The target is an XRE family transcriptional regulator from Allochromatium vinosum, possibly just one domain of it, and the binder is a nanobody, numbered sequentially along its chain. All structures and binding effects here are computed, not measured.

Target sequence: MLHARLKSARIARDLSQAQVATALDLSQGFVSKLESGDKTPSVELLQKLAKLYEVTESHLLGSTIEGSGDESSGSKTPAEIIALLLDPNLPSGLRALAEDPTINALKITLQEWRMLCSIALPREIDKAGYIQILLAIRGVLGS

Starting nanobody: QVQLVESGGGLVQPGRSLRLSCAASGYTLSGKLVAWYRQAPGKQRELVASILHGDMISYADSVKGRFTISRDNGKNTVYLQMNSLKPEDTAVYYCNVRSGEYWGQGTQVTVSS

Structure prediction before any mutation:
Amino acid sequence: MLHARLKSARIARDLSQAQVATALDLSQGFVSKLESGDKTPSVELLQKLAKLYEVTESHLLGSTIEGSGDESSGSKTPAEIIALLLDPNLPSGLRALAEDPTINALKITLQEWRMLCSIALPREIDKAGYIQILLAIRGVLGS
Amino acid sequence: QVQLVESGGGLVQPGRSLRLSCAASGYTLSGKLVAWYRQAPGKQRELVASILHGDMISYADSVKGRFTISRDNGKNTVYLQMNSLKPEDTAVYYCNVRSGEYWGQGTQVTVSS
């Protein structure tokens, strides 16, 4: 939740609520209400908080496809996808796919990542080749 | 040539904070999977935190809630904010890209009362 992430980000920066209030020209009580969930920051205030805490607004909002991933129960989290991608034997084309910022538009699921990582090919293929494989898998399985 | 330089380590008392930096040259960190590892003397290197695009972030259970990984693409640098430090956090901390292909020299963090 946003209020919990605000508190965690403040603590990560070793800042007190009073210090945050002073930096952003707020009352300490207002900062406390933001962190309890009694108040919601404006977009403008959220941007200032993100800058102060040195995190992205997306991190604070939890607005990535990993809306469930902030409180991981050990299944469909970014941690499991990242673990697959840390494999030193990850094919270069698959790494290029994973590190393409436009990948979010494809909304590749954990299970799809597992399938792509498990494919044994007789030669290396590039990112575009992995996209073709993904789309073929979806065409066969997903309707 | 790819070079990764870690900095920000030091000797601190338990409960204090440090911020580690990993600055890259010859390699653009934006969008890339970057990981912090640590290795205590005589122990295996262990994963601490990882960051990928879209704010895909992962932490080891032992550091969740205390450590925060972040990236500044304008400075081509990844940070590890380490709060509430404990003696068991004592280690050399390394940043890594390309799944173990490129490592920095490491920066020593010592937490001692």

The nanobody sits against a largely helical surface. Its Leu33 (CDR1) and Leu47 (framework) cover target Leu86, with Leu33 also reaching Leu85. In CDR2, Ser50, Met56 and Ser58 gather around target Ile82, while His53 hydrogen-bonds to the backbone of target Ala98 and Asp100. Binder Lys32 and Leu52 lie against target Glu99, and Ser99 in CDR3 bonds to target Leu85 and Arg95. Each mutant is compared with the template, the best design so far.

## Y27N and M56R

With Y27N in CDR1 and M56R in CDR2, predicted binding is much weaker. Tyr27 only grazes target Glu99, whereas Met56 rests on target Pro78, Ile81 and Ile82. The mutant has no reliable pose. A charge on that nonpolar patch may be costly, but either change could be responsible.

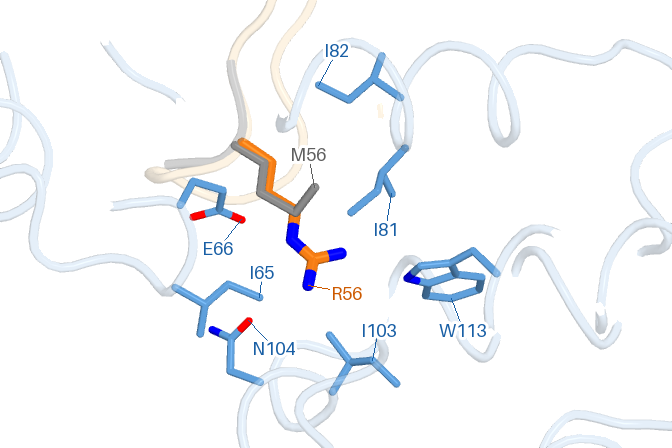
M56R, overlaid on the template's pose near target Ile81 and Ile82, with the old side chain gray, the new one orange and target residues blue. Dashes in these pictures mark polar contacts in a single prediction; only those that persist from model to model count as bonds in the text.

## K32L and S99D

The modelled interface deteriorates sharply with K32L in CDR1 and S99D in CDR3, and no dependable pose emerges. Leucine removes a positive charge beside target Glu99. Aspartate puts a negative one where serine bonds to the backbone of target Leu85, whose carbonyl would need a donor. Both are plausible costs.

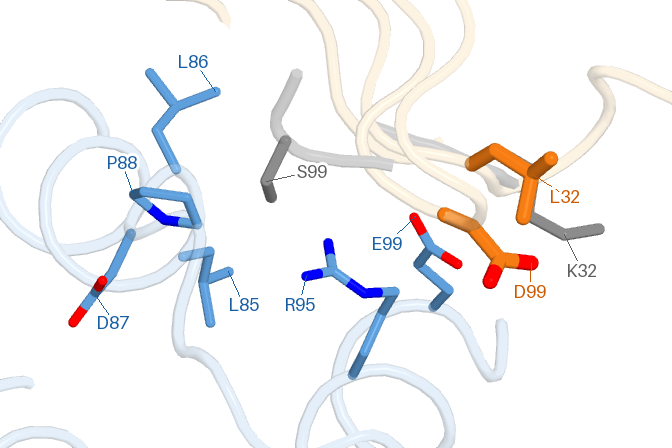
K32L and S99D, overlaid on the template's pose near target Leu85, Arg95 and Glu99.

## S99Q

S99Q is expected to enhance affinity, and this mutant becomes the template. Glutamine keeps serine's bond to the target Leu85 backbone and its contact with Leu86. It trades the hydrogen bond to target Arg95 for packing and also reaches Asp87. A longer, neutral donor seems to suit this CDR3 position.

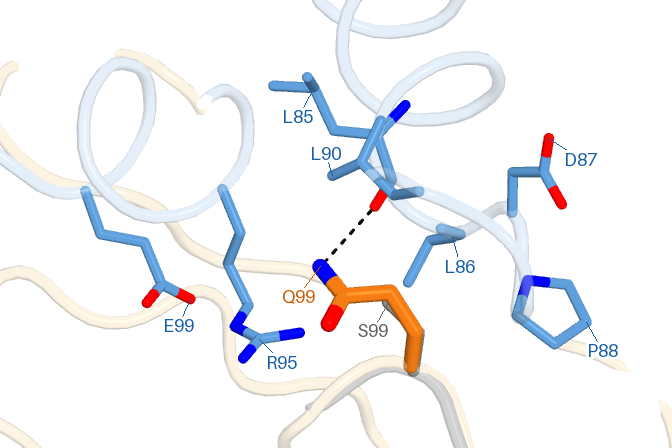
S99Q among target Leu85, Leu86, Asp87 and Arg95.

## S58A

S58A, in CDR2, leaves predicted binding about the same, so the template keeps serine. Both residues touch target Ala79 and Ile82, which suggests that the hydroxyl adds little against these nonpolar neighbours.

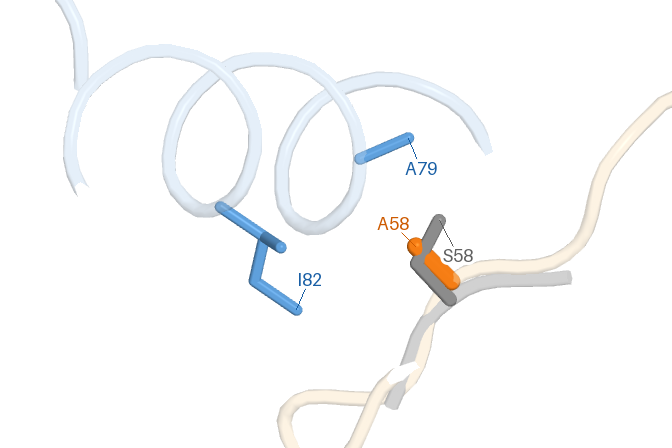
S58A beside target Ala79 and Ile82.

## S50Y and L52F

Together, the CDR2 changes S50Y and L52F make predicted binding far weaker. In the template, Ser50 meets target Ile82 and Leu52 meets target Glu99, but the mutant cannot be placed with confidence. Two aromatic rings may overcrowd the interface, though their separate effects are unknown.

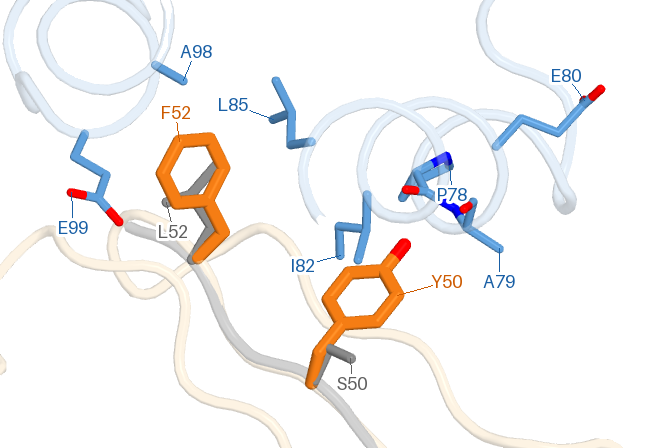
S50Y and L52F, overlaid on the template's pose near target Ile82, Leu85 and Glu99.

## L33V

L33V is expected to reduce affinity greatly. Leu33 in CDR1 lies against target Leu85 and Leu86 while its backbone bonds to Glu99, and with valine the pose becomes uncertain. Valine is shorter and branches closer to the backbone, so it probably fits this hydrophobic patch poorly.

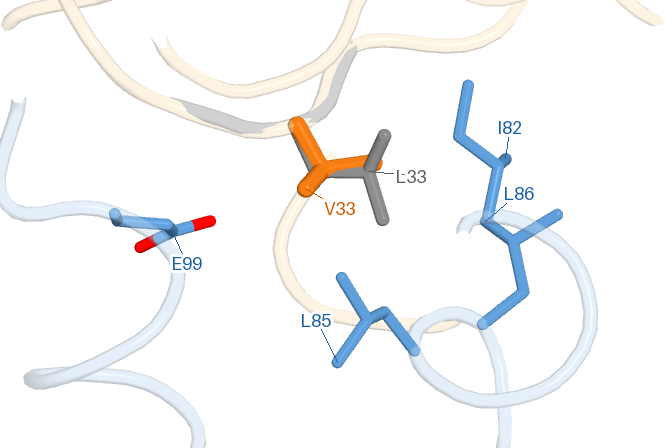
L33V, overlaid on the template's pose near target Leu85, Leu86 and Glu99.

## L33I

With L33I, the modelled interface deteriorates severely. Isoleucine retains leucine's contacts with target Leu85, Leu86 and Glu99, so these do not explain the loss. Like valine, it branches at the beta carbon, which suggests that leucine's shape matters as well as its hydrophobicity.

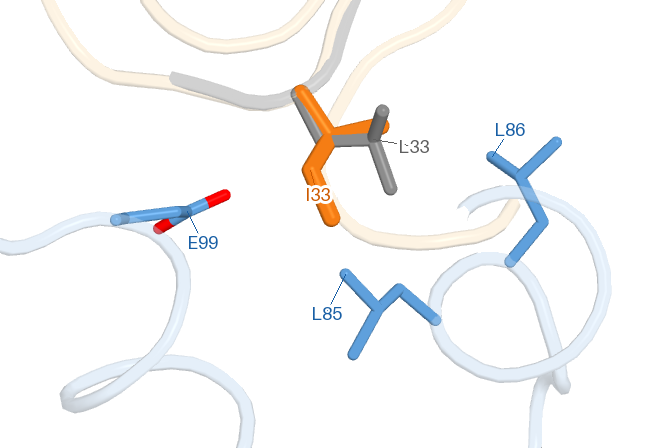
L33I near target Leu85, Leu86 and Glu99, with the template overlaid on the new pose.

## G54E and S58T

Predicted binding is weaker with G54E and S58T, both in CDR2. Gly54 brushes target Asn104, while glutamate finds no steady partner. Threonine keeps serine's contacts with target Ala79 and Ile82. Binder Leu52 gains target Ile82, but His53 loses target Pro101. The loop may be adjusting to either change.

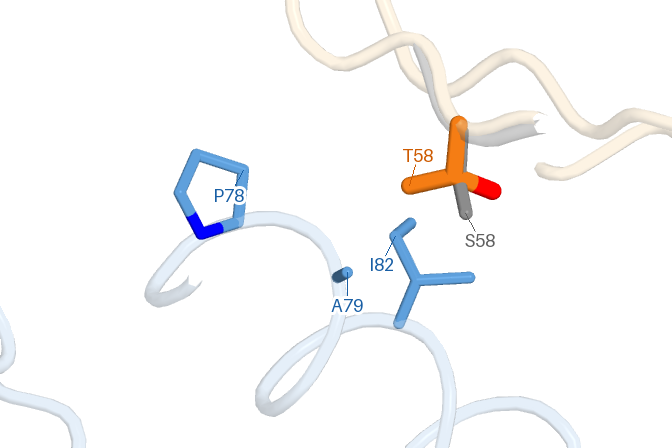
S58T near target Pro78, Ala79 and Ile82, with the template overlaid on the new pose.

## S58N

S58N is expected to reduce affinity. Asparagine touches the same target residues as serine, Ala79 and Ile82, so the contacts offer no explanation. Since alanine is tolerated and the threonine mutant loses ground, this spot may prefer a small side chain.

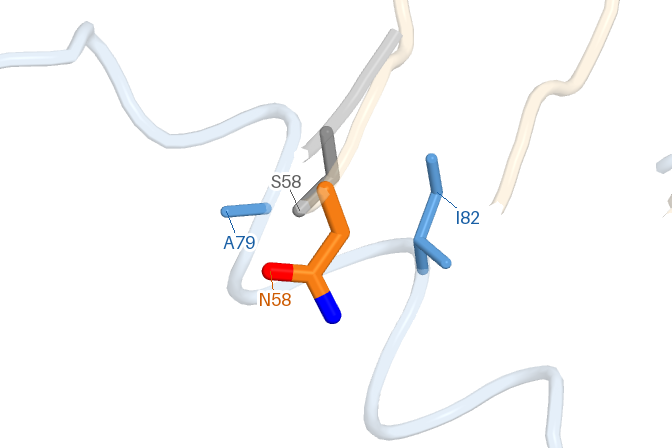
S58N beside target Ala79 and Ile82.

## R98G

The modelled interface deteriorates with R98G in CDR3. The change removes a positive charge close to target Arg95, and both the Gly98 backbone and binder Gln99 gain hydrogen bonds to that residue. These apparent gains do not account for the result. Glycine may leave the loop too flexible.

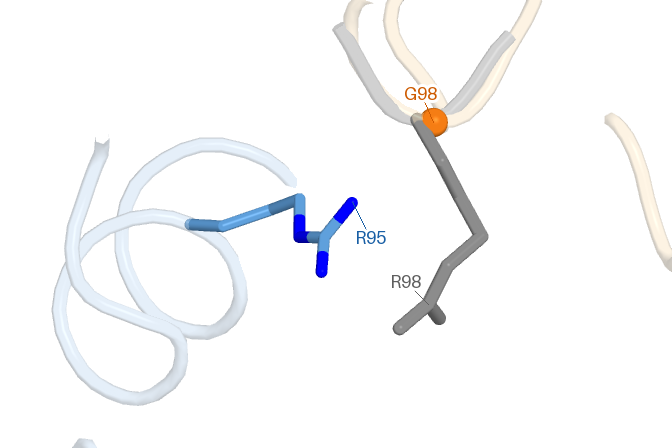
R98G beside target Arg95.

## Y27S

Y27S makes predicted binding much weaker. Tyrosine barely reaches target Glu99, and serine has no steady contact. The larger differences are in CDR3: binder Arg98 moves from target Arg95 to Leu86, and Gln99 loses its hold on target Leu85 and Leu86. Tyr27 may support the binding loops, which would also fit the mutant containing Y27N.

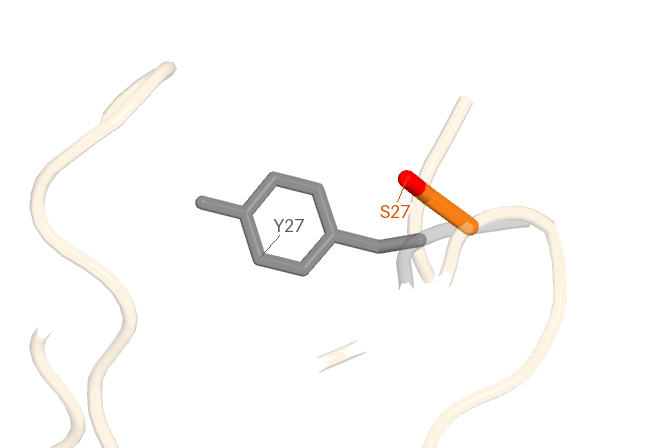
Y27S, with the template overlaid on the new pose and no target residue near enough to draw.

## A35L

A35L, in CDR1, is expected to reduce affinity sharply. Leucine presses against target Leu86, which alanine only skims, but the pose shifts. Binder Leu33 loses target Leu85, and Leu52 loses target Glu99. The added bulk seems to gain one contact by displacing more useful ones.

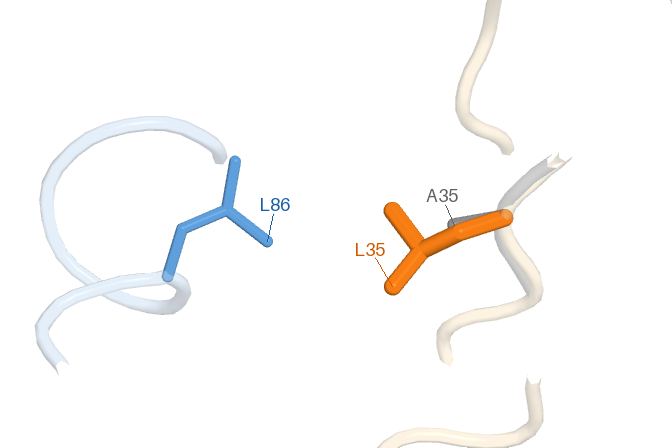
A35L beside target Leu86, with the template overlaid on the new pose.

## G31S

With G31S in CDR1, predicted binding is stronger, and serine joins Gln99 in the template. Glycine hardly touches target Glu99, whereas serine hydrogen-bonds to its backbone and rests against Pro101. A small polar side chain appears to fill unused space here.

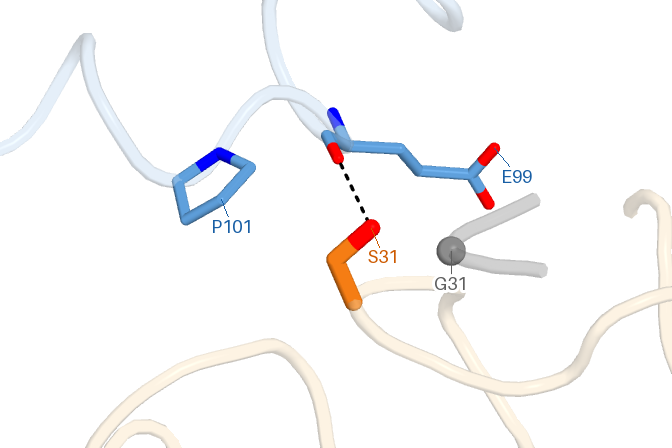
G31S beside target Glu99 and Pro101.

## S50A and D55G

The modelled interface improves with S50A and D55G in CDR2, and both enter the template. Ser50 by now only grazes target Ile82, and alanine lightly touches Ile82 and Leu86. Position 55 has no steady contact before or after. The pose shifts, bringing binder Leu33 onto target Ile82 and Ile57 onto target Gly67. Shedding a hydroxyl beside nonpolar residues could help, as could a more flexible loop with less negative charge, but neither change is tested alone.

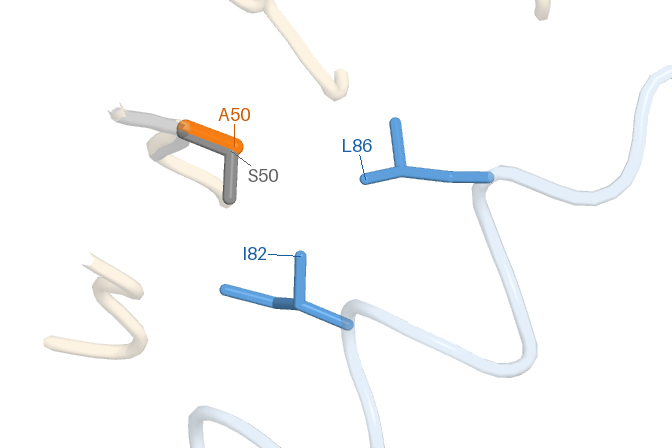
S50A near target Ile82 and Leu86, with the template overlaid on the new pose.

## L52N

Predicted binding is far weaker with L52N. Leucine lies against target Glu99, and asparagine leaves the complex without a trustworthy pose. Although glutamate is charged, its side chain has a nonpolar stem, which leucine probably covers better than a polar amide can.

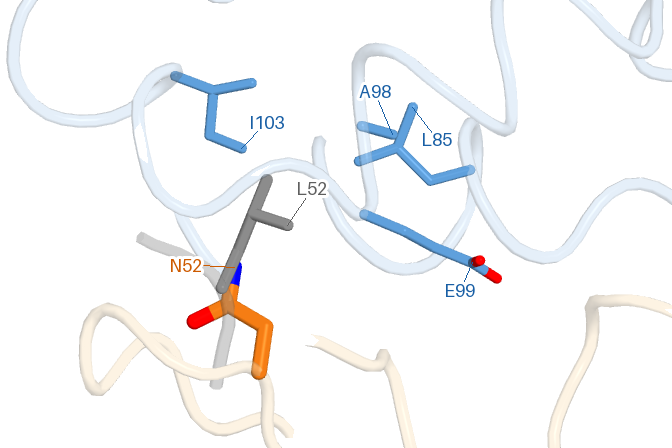
L52N near target Leu85, Ala98, Glu99 and Ile103.

## L52K

L52K is expected to reduce affinity substantially. Lysine forms no salt bridge with target Glu99, instead contacting Leu85 and Ala98 and bonding to the Ala98 backbone. The pose shifts, and binder His53 gains a bond to the target Asp100 backbone while Ile57 loses target Gly67. The new bonds apparently cannot replace leucine's compact, nonpolar fit.

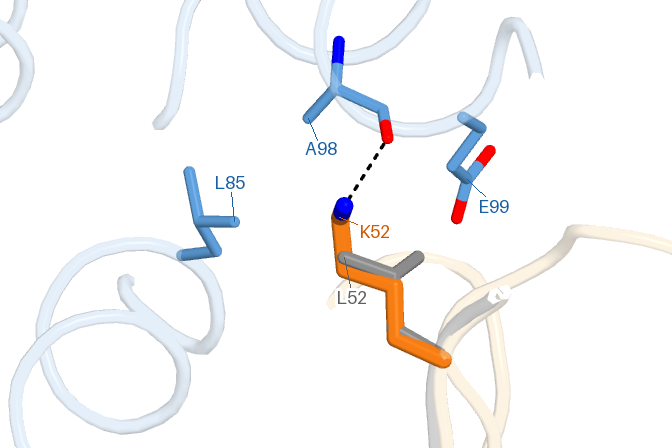
L52K near target Leu85, Ala98 and Glu99.

## M56W

With M56W, the modelled interface deteriorates. Tryptophan keeps methionine's contacts with target Pro78 and Ile81 but loses Ile82. As the pose shifts, binder Leu33 also leaves target Ile82, His53 loses a bond to target Asn104, and Ile57 leaves target Gly67. The rigid ring probably fits less well than a flexible thioether chain.

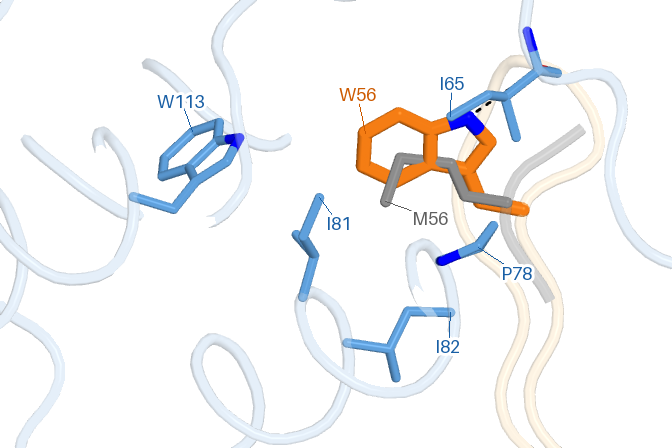
M56W near target Pro78, Ile81 and Ile82.

## The final design

The best design carries G31S, S50A, D55G and S99Q. Its predicted binding is far stronger than the starting design's, and its interface is modelled with confidence. Beyond the central patch, binder Tyr59 and Lys64 touch target Glu71, and Thr68 touches target Ser68 and Gly69.

Final nanobody: QVQLVESGGGLVQPGRSLRLSCAASGYTLSSKLVAWYRQAPGKQRELVAAILHGGMISYADSVKGRFTISRDNGKNTVYLQMNSLKPEDTAVYYCNVRQGEYWGQGTQVTVSS

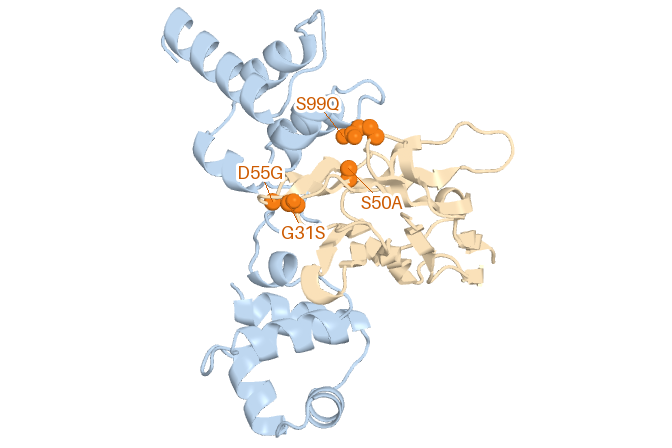
The final complex, with the target pale blue, the binder pale orange and the side chains that differ from the start as orange spheres.

## What the target wants

The predictions favor closely fitted nonpolar side chains over target Ile81, Ile82, Leu85 and Leu86. In the binder, that means leucine at 33 and methionine at 56, supported by Leu47, with another leucine at 52 against target Glu99. Nearby positions do best small: alanine at 35, serine or alanine at 58, and alanine at 50, which is supported only in combination with Gly55.

Around that core, the models favor neutral side chains that hydrogen-bond to the target's backbone: binder Ser31 to Glu99, His53 (never varied) to Ala98, and Gln99 to Leu85. They also favor keeping binder Tyr27 and Arg98, despite their limited direct contact.

The changes to avoid, by these predictions, are beta branching at 33, polar or charged residues at 52, extra bulk at 35, 56 or 58, and glycine at 98. An added contact or hydrogen bond does not by itself mean stronger predicted binding, especially when it displaces the existing packing.